# An antibody Fv against an actinomycete acyl carrier protein

The target is an acyl carrier protein from Actinomycetes.

Target sequence (its residues carry no prefix): MTASLVDKDELRKVIATTLDIDVDEVTDDAHFVQDLEVDSLMALEIAVTLEKRFQVKIDDTEMAGITSLTSTYELLCGLLAERAGR

Starting Fv (heavy chain H: and light chain L:, each numbered sequentially): VH: EVQLVESGGGLVQPKGSLKLSCAASGFTSTDRSMNWVRQAPGKGLEWVARIYRFRGREVTYYADSVKDRFTISRDDSQSMLYLQMNNLKTEDTAMYYCVRKNFAYWGQGTSVTVSS VL: DIQMTQSPASLSASVGETVTITCRASGNIGHYLAWFQQKQGKSPQLLVYNAKTLADGVPSRFSGSGSGTQYSLKINSLQPEDFGSYYCQHNNSDRRTFGGGTKLEIK

Folding the sequences together gives this model.
Amino acid sequence: MTASLVDKDELRKVIATTLDIDVDEVTDDAHFVQDLEVDSLMALEIAVTLEKRFQVKIDDTEMAGITSLTSTYELLCGLLAERAGR
Amino acid sequence: EVQLVESGGGLVQPKGSLKLSCAASGFTSTDRSMNWVRQAPGKGLEWVARIYRFRGREVTYYADSVKDRFTISRDDSQSMLYLQMNNLKTEDTAMYYCVRKNFAYWGQGTSVTVSS
Amino acid sequence: DIQMTQSPASLSASVGETVTITCRASGNIGHYLAWFQQKQGKSPQLLVYNAKTLADGVPSRFSGSGSGTQYSLKINSLQPEDFGSYYCQHNNSDRRTFGGGTKLEIK
Repeated sequence: MTASLVDKDELRKVIATTLDIDVDEVTDDAHFVQDLEVDSLMALEIAVTLEKRFQVKIDDTEMAGITSLTSTYELLCGLLAERAGR
Repeated sequence: EVQLVESGGGLVQPKGSLKLSCAASGFTSTDRSMNWVRQAPGKGLEWVARIYRFRGREVTYYADSVKDRFTISRDDSQSMLYLQMNNLKTEDTAMYYCVRKNFAYWGQGTSVTVSS
Repeated sequence: DIQMTQSPASLSASVGETVTITCRASGNIGHYLAWFQQKQGKSPQLLVYNAKTLADGVPSRFSGSGSGTQYSLKINSLQPEDFGSYYCQHNNSDRRTFGGGTKLEIK
């Protein structure tokens, strides 16, 4: 239940919109830095957008997990599960 | 198959000019950034210039050693990357590489020799 | 501007040995570091990006590590094809600065 609160296709669209690229370019394992040319400012923009959209807090150590759609999905699922367990 | 082919290198006198070209083929999408990297004979790699294009906005960046003398440009409709090199110096002698896809793809290079 | 200090400048090793090459940035680059291999007379090839992710086709005997300002490339069980030059590069800024390089020679 809690892990299904993140819709992977919604997350794909959010990331694609933030990066101003086609949603088809945000494949499950495309690397944000290498394949999508995300720099540190764009990574921060993704993080801030995700914090607002999903009502979570992403600290500096968790920022390292924003490297692909899959790793970002897993990060968000973990953060939402942690919040639900409080 | 992906190809990057540089051209326009050669022998030129100091204070002269050259324009390097890089023709790309086989790429399924374009890059936000494209780069030129050079390597003087027997020396290490030196990043030269980057051209960034996003949302119709274009920004260029240069190494201090070439700023105000070199101009990077691109034509995405022709799949071309360019480097206009003006006021050339002997220290600009190097192999020049066209670099795409965040340094994942490199051309074979074109040689520039600046000598009297 | 962030400077990259790479060491050692040269290194001799035998096939089968393990070597480590280091790269220090003058400021925090947040894992935005790449490693390149250049064999004699050839164009450079990407080995590692984002500090520790291997590029496609790179053997697992290569590994990258580090954070902040300190980064390393480790090559386990050297093979004859591993001899050549190695460069680090940061990409956590407008620039894409390379380290000075490490020439890895056969002993």

All structures and effects of sequence changes described here are inferred from computer predictions, and none is measured.

## The heavy-chain loops and the light-chain face

Trial 1 makes the replacements H:D31R and H:F54V. H:D31, in CDR-H1, sits near the like-charged target E37, while H:F54, in CDR-H2, rests against L19 and D20. Computed against the starting design, our reference, the outcome is strongly negative for binding. The variant has no reliable placement on the target, so contacts cannot explain the loss. Removing an apparent charge clash does not guarantee a gain, though valine's shorter reach could also be responsible.

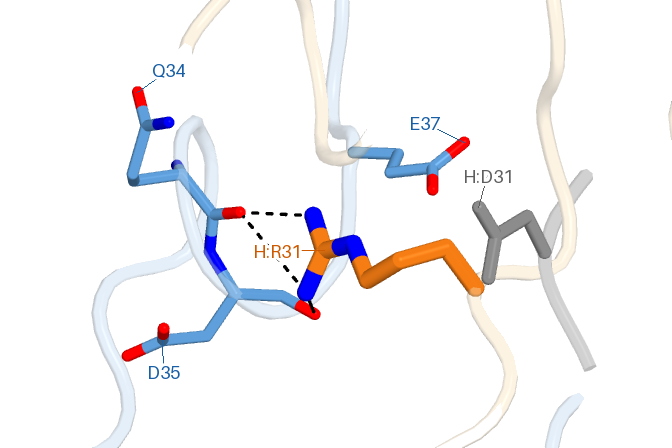
H:D31R near target Q34, D35 and E37, with the old side chain gray, the new one orange and target residues blue. Here and below, any dashes link polar atoms that lie close in one sampled model; the text goes by what most predictions agree on, which may be fewer bonds.

Trial 2 combines H:K101V, L:Y32R and L:T53D. H:K101, in CDR-H3, hydrogen-bonds to Q34 through its backbone. L:Y32, in CDR-L1, lies against V33, D39 and S40, and L:T53, in CDR-L2, grazes target H31. Benchmarked against the reference, the variant ranks far lower for predicted binding. Its position on the target is uncertain. Losing the tyrosine's flat packing surface is one plausible cause among the three changes.

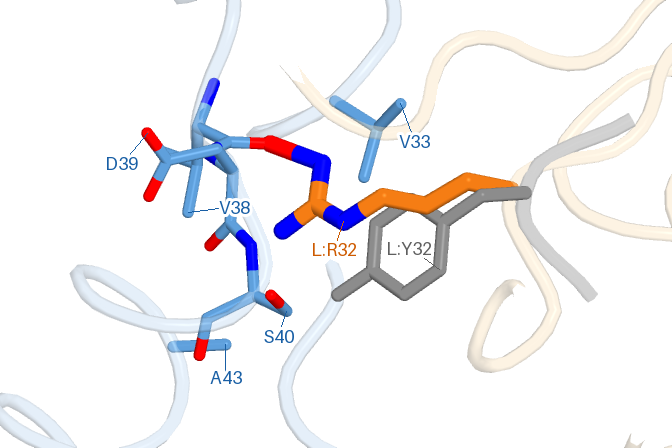
L:Y32R with target V33, V38, D39, S40 and A43.

Trial 3 changes the same light-chain pair with L:Y32N and L:T53I, replacing the ring over V33, D39 and S40 and the threonine beside target H31. Predicted binding afterwards is much weaker. Again no dependable complex emerges. Both this variant and the previous one remove the ring at L:32, which suggests that it matters, although both also alter L:53.

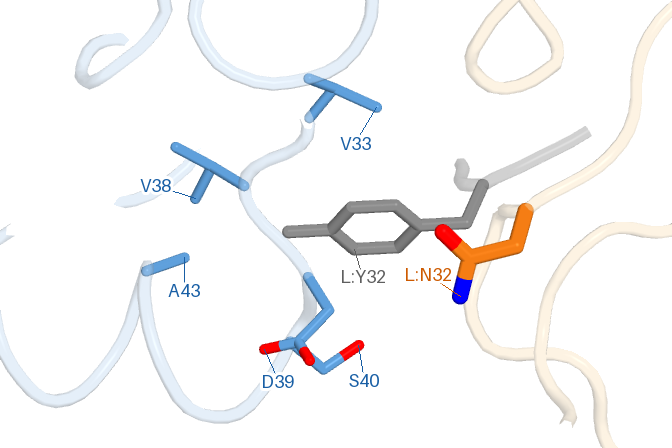
L:Y32N with target V33, V38, D39, S40 and A43.

Trial 4 pairs H:Y52G with L:Y49F. H:Y52, in CDR-H2, only brushes M42, while the framework residue L:Y49 leans on target H31 and Q34. As a result of these replacements, predicted affinity is neither appreciably gained nor lost, and the reference stays. Phenylalanine keeps both partners, so the hydroxyl seems dispensable. Glycine makes no lasting contact, and H:F54 and H:R55 lose their packing in the L19 and D20 region at little apparent net cost.

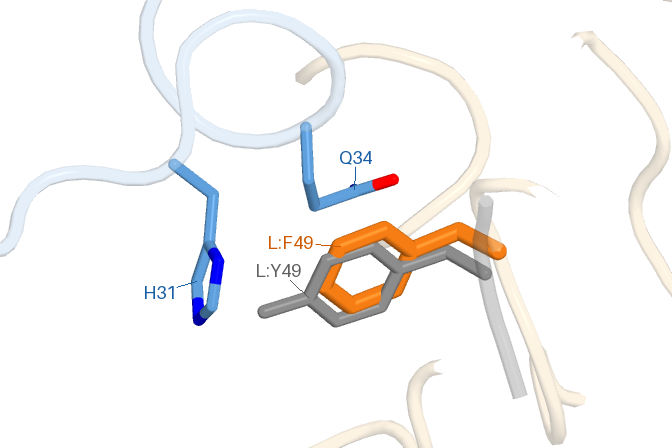
L:Y49F beside target H31 and Q34.

Trial 5 introduces H:S33R and L:Y49S. H:S33, in CDR-H1, makes a backbone hydrogen bond to E37, and L:Y49 covers target H31 and Q34. The variant, assessed against the target, shows a large loss in predicted affinity. The model cannot place it with confidence. Arginine may crowd a site that held a small residue, or serine may be too small to stand in for the ring.

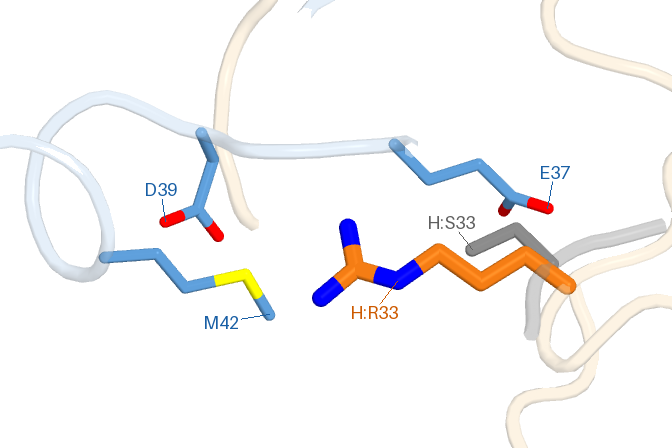
H:S33R, with the variant laid onto the earlier design's pose, near target E37, D39 and M42.

## The surface around target V33 and S40

Trial 6 makes L:Y32W, L:T53S and L:N92F. The tyrosine contacts V33, D39 and S40, the threonine skims target H31, and L:N92, in CDR-L3, hydrogen-bonds to S40. When these are introduced, the modelled complex is tighter, and this variant becomes the reference.

Tryptophan keeps the tyrosine's partners and also reaches V38 and A43. L:F92 trades the hydrogen bond for packing against S40, and L:S53 remains marginal. Elsewhere, H:R32 gains a hydrogen bond to the L36 backbone, L:N50 reaches V33, and H:R55 shifts its salt bridge from D20 to E45, while H:S33 loses its bond to E37. Broader aromatic coverage is a likely reason for the gain, but the credit belongs to the three replacements together.

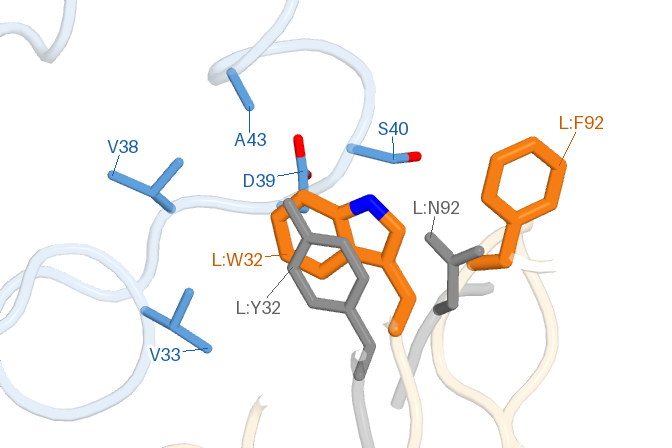
L:Y32W and L:N92F with target V33, V38, D39, S40 and A43.

Trial 7 tests H:N102D and L:N50I. H:N102, in CDR-H3, hydrogen-bonds to the V33 backbone and, through its own backbone, to Q34. L:N50, in CDR-L2, touches target H31 and V33. Against the reference, the computed effect on binding is strongly negative. Aspartate is left just grazing V33, isoleucine keeps only V33, and H:K101 loses its bond to Q34. Aspartate lacks asparagine's hydrogen-bond-donating amide, which may help unravel this network.

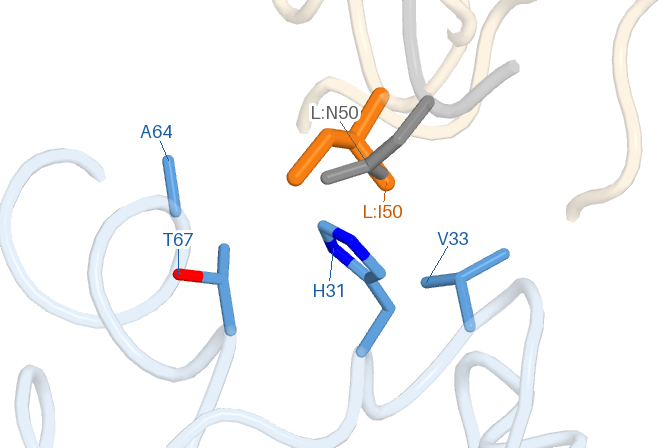
L:N50I with target H31, V33, A64 and T67.

## The E37 region and the edges of the interface

Trial 8 combines H:D31R with L:Y49R. The aspartate still lies near E37, and the tyrosine now covers target H31, V33 and Q34. Compared with the reference, the variant ranks far lower for predicted binding. No trustworthy arrangement is found. Although the target is acidic, added positive charge appears to be no substitute for local fit.

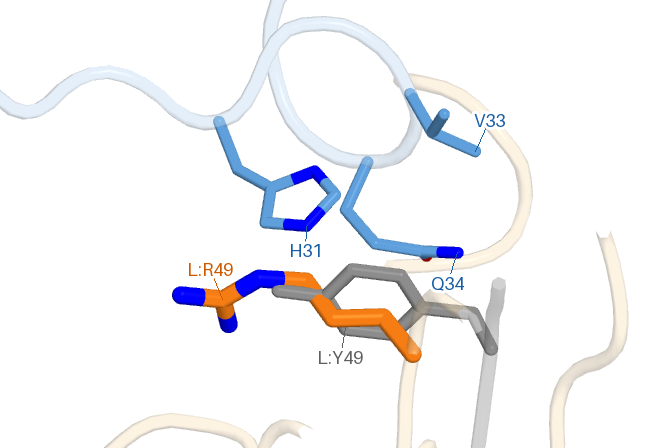
L:Y49R beside target H31, V33 and Q34.

Trial 9 makes H:R32K and H:K101L. H:R32, in CDR-H1, hydrogen-bonds to the backbones of L19 and L36, bonds to E37 through its own backbone, and lies along E37 and M42. H:K101 has its backbone bond to Q34. Binding after these replacements is predicted to be much weaker. The docking becomes uncertain. Lysine keeps the charge but lacks arginine's broad, planar array of hydrogen-bond donors, a possible cause that cannot be separated from the leucine's effect.

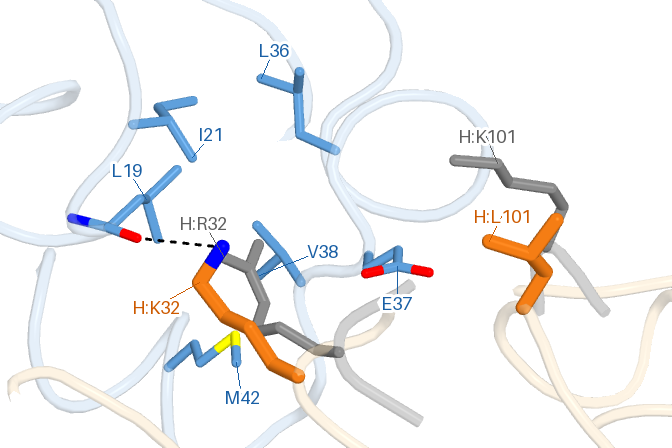
H:R32K and H:K101L with target L19, I21, L36, E37, V38 and M42.

Trial 10 pairs H:Y52I with L:G30L. The tyrosine only skims D39 and M42, and the glycine, in CDR-L1, has no consistent target contact. As a result of the pair, predicted affinity is gained, and the variant becomes the reference. L:L30 now rests against D60 and its neighbor L:H31 against A64, while H:I52 has no lasting contact and H:F54 lets go of D20. The leucine plausibly extends the interface onto fresh helical surface, though removing the bulky tyrosine may contribute too.

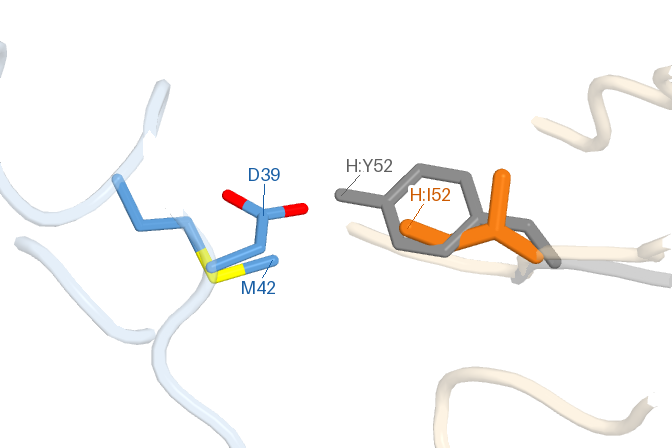
H:Y52I near target D39 and M42.

Trial 11 introduces H:D31K and L:S53Q. H:D31 remains near E37, and in this reference L:S53 hydrogen-bonds to target H31. This variant shows a large loss in computed affinity. Lysine finds no stable partner, and glutamine merely grazes the histidine. H:R32 loses its hydrogen bonds with E37 and H:K101 its bond to Q34. In their place, H:K101 lies against D35 and E37, and the H:R55 backbone bonds to D20. The binder seems to shift, giving up central bonds for poorer substitutes.

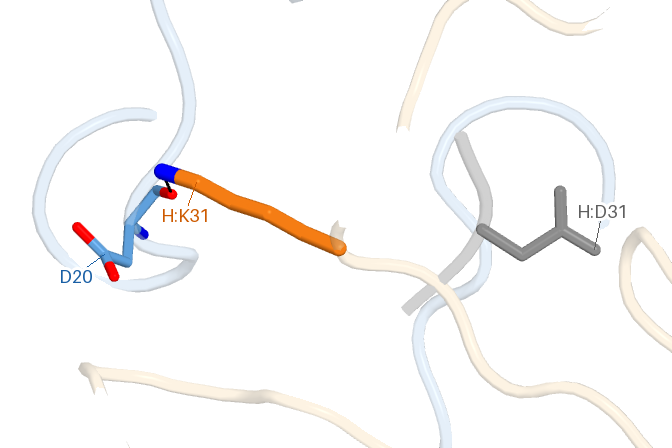
H:D31K, with the old binder laid onto the new pose and target D20 drawn.

Trial 12 combines H:R32K, H:I52H and L:Y49R. H:R32 bonds to the backbones of L19, L36 and E37, H:I52 has no regular partner, and L:Y49 covers target H31, V33 and Q34. When all three are introduced, the complex is predicted to be far weaker. It has no well-defined geometry. H:R32K and L:Y49R have each appeared in an earlier large loss, so the histidine's effect is unreadable.

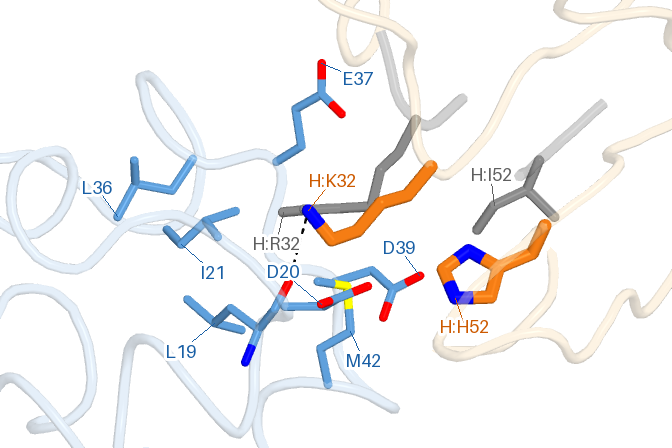
H:R32K and H:I52H with target L19, D20, I21, L36, E37, D39 and M42.

## Target H31 and the neighboring aromatic contacts

Trial 13 makes L:Y49F and L:S53D, changing the ring over target H31, V33 and Q34 and the serine bonded to that histidine. Computed against the reference, the outcome is essentially flat for binding, so neither is kept. Phenylalanine preserves the packing and aspartate the hydrogen bond. These sites apparently accept a different residue that does the same job.

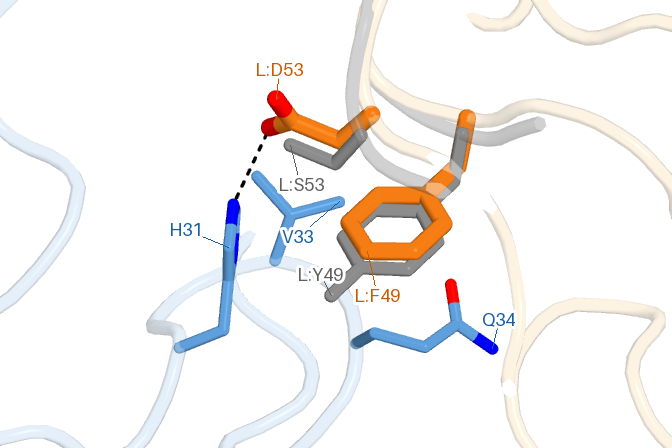
L:Y49F and L:S53D with target H31, V33 and Q34.

Trial 14 tests H:R32F, H:N102S and L:W32F. The arginine grips the backbones of L19, L36 and E37, the asparagine bonds to V33 and Q34, and the tryptophan spans V33, V38, D39, S40 and A43. Benchmarked against the reference, the variant ranks far lower for predicted binding. No convincing complex is modelled. Phenylalanine cannot supply arginine's side-chain hydrogen bonds, and the other two replacements shorten well-connected residues, so any of them could be responsible.

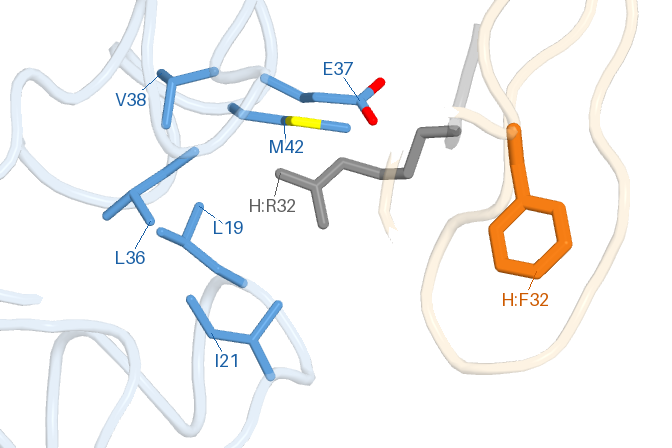
H:R32F with target L19, I21, L36, E37, V38 and M42.

Trial 15 pairs L:W32F with L:Y49F, altering the tryptophan spread from V33 to A43 and the tyrosine over target H31, V33 and Q34. Predicted binding afterwards is much weaker. L:F32 holds only D39 and S40, L:F49 loses V33, and H:N102 loses a hydrogen bond to Q34. New contacts from H:F54 and H:R55 to D20, and from the L:F92 backbone to S40, do not compensate. Because L:Y49F appears in two neutral variants, the smaller ring at L:32 is the likelier cause.

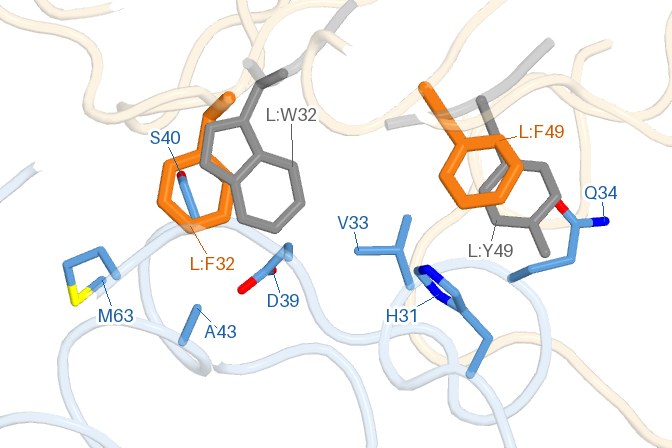
L:W32F and L:Y49F with target H31, V33, Q34, D39, S40, A43 and M63.

## The acidic residues D39, D20 and E45

Trial 16 introduces L:S53N and L:R96V. The serine hydrogen-bonds to target H31, while L:R96, in CDR-L3, just reaches D39. As a result of these replacements, predicted affinity is lost. Asparagine only brushes the histidine, and valine has no persistent contact. H:R50 loses its salt bridge with D39 and L:Y49 its contact with V33, although L:S93 gains packing against D39 and L41. The lost polar interactions probably outweigh that gain.

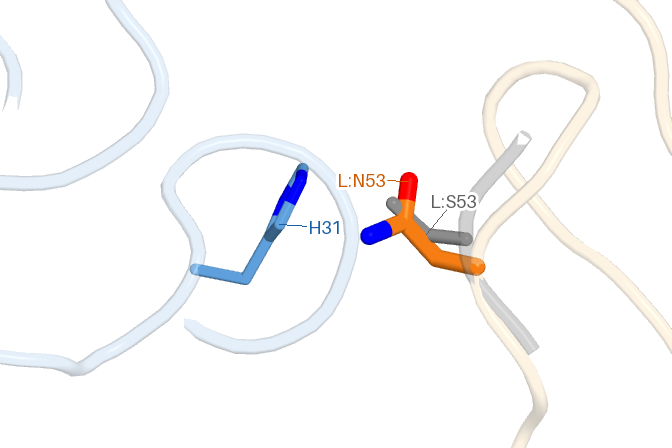
L:S53N beside target H31.

Trial 17 makes H:R53T and H:F54Y in CDR-H2. H:R53 has no sustained target contact, whereas H:F54 nestles against L19 and M42. The variant shows a loss in predicted affinity. Tyrosine keeps M42 and hydrogen-bonds to E45 but gives up L19, and threonine stays out of contact. The new bond may not repay the lost nonpolar packing, or the arginine may have helped indirectly through its charge.

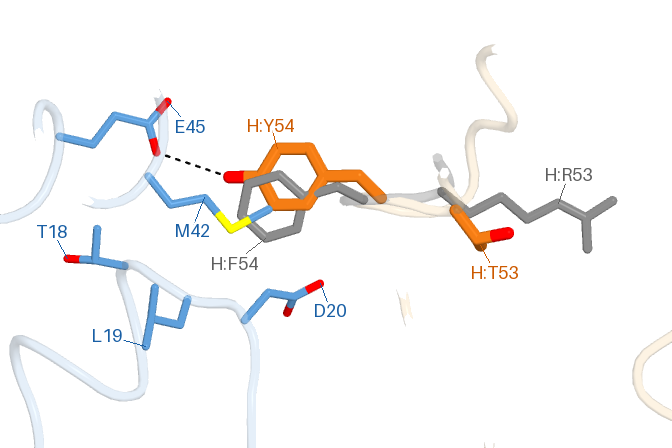
H:F54Y and H:R53T with target T18, L19, D20, M42 and E45.

Trial 18 combines H:I52L, H:R55K and L:F92Y. H:I52 lacks a steady partner, and L:F92 rests on S40. H:R55 bonds to the T18 backbone, lies against D20 and forms a salt bridge with E45. When these are introduced, the modelled complex is about as tight as before, and the reference stays. Lysine reproduces the arginine's contacts, tyrosine still covers S40, and leucine just brushes M42. Preserved charge and shape probably explain the tolerance.

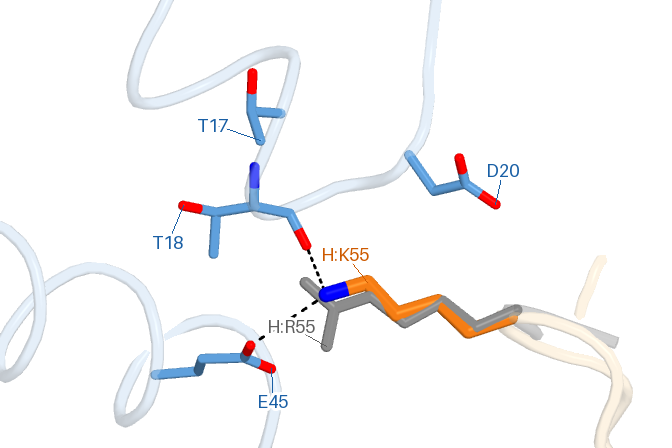
H:R55K with target T17, T18, D20 and E45.

## The resulting interface

The best design is the reference from trial 10, carrying H:Y52I, L:G30L, L:Y32W, L:T53S and L:N92F. It is predicted to bind far better than the starting design, and its interface is modelled with confidence.

Its sequence: VH: EVQLVESGGGLVQPKGSLKLSCAASGFTSTDRSMNWVRQAPGKGLEWVARIIRFRGREVTYYADSVKDRFTISRDDSQSMLYLQMNNLKTEDTAMYYCVRKNFAYWGQGTSVTVSS VL: DIQMTQSPASLSASVGETVTITCRASGNILHWLAWFQQKQGKSPQLLVYNAKSLADGVPSRFSGSGSGTQYSLKINSLQPEDFGSYYCQHNFSDRRTFGGGTKLEIK

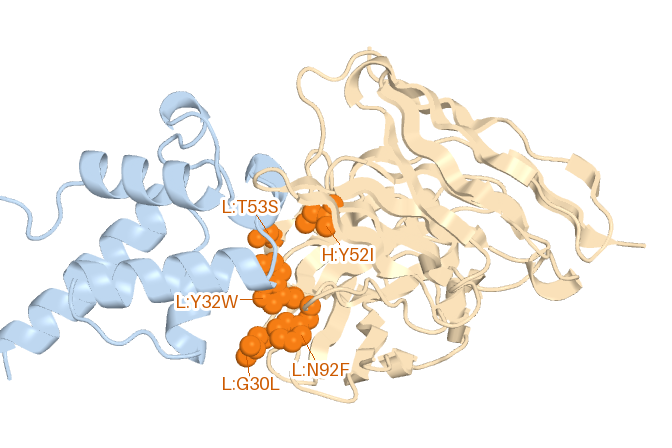
The whole final complex, with the target pale blue, the binder pale orange and the side chains that differ from the start as orange spheres.

## What this target wants from a binder

Every trial changes several residues, so preferences at single positions are inferences. The predictions favor broad aromatic coverage of the surface from V33 to A43, with tryptophan at L:32 and phenylalanine or tyrosine at L:92. They also favor a ring at L:49 over target H31, V33 and Q34, and a short hydrogen-bonding residue such as serine or aspartate at L:53. Leucine at L:30 appears to extend the interface usefully to D60.

On the heavy chain, the predictions favor arginine at H:32 to grip the target backbone, and H:K101 and H:N102 to hold Q34 and V33. Phenylalanine at H:54 suits the nonpolar L19 and M42. Positive charge fits where it has a defined partner, as with H:R50 at D39 and arginine or lysine at H:55 near E45. H:52 needs no large ring.

The predictions argue against shrinking L:W32, replacing H:R32 or H:N102, or removing the ring at L:49. They also discourage adding positive charge simply because the target is acidic: every variant with arginine or lysine at H:31 is predicted to bind far worse, despite the nearby E37.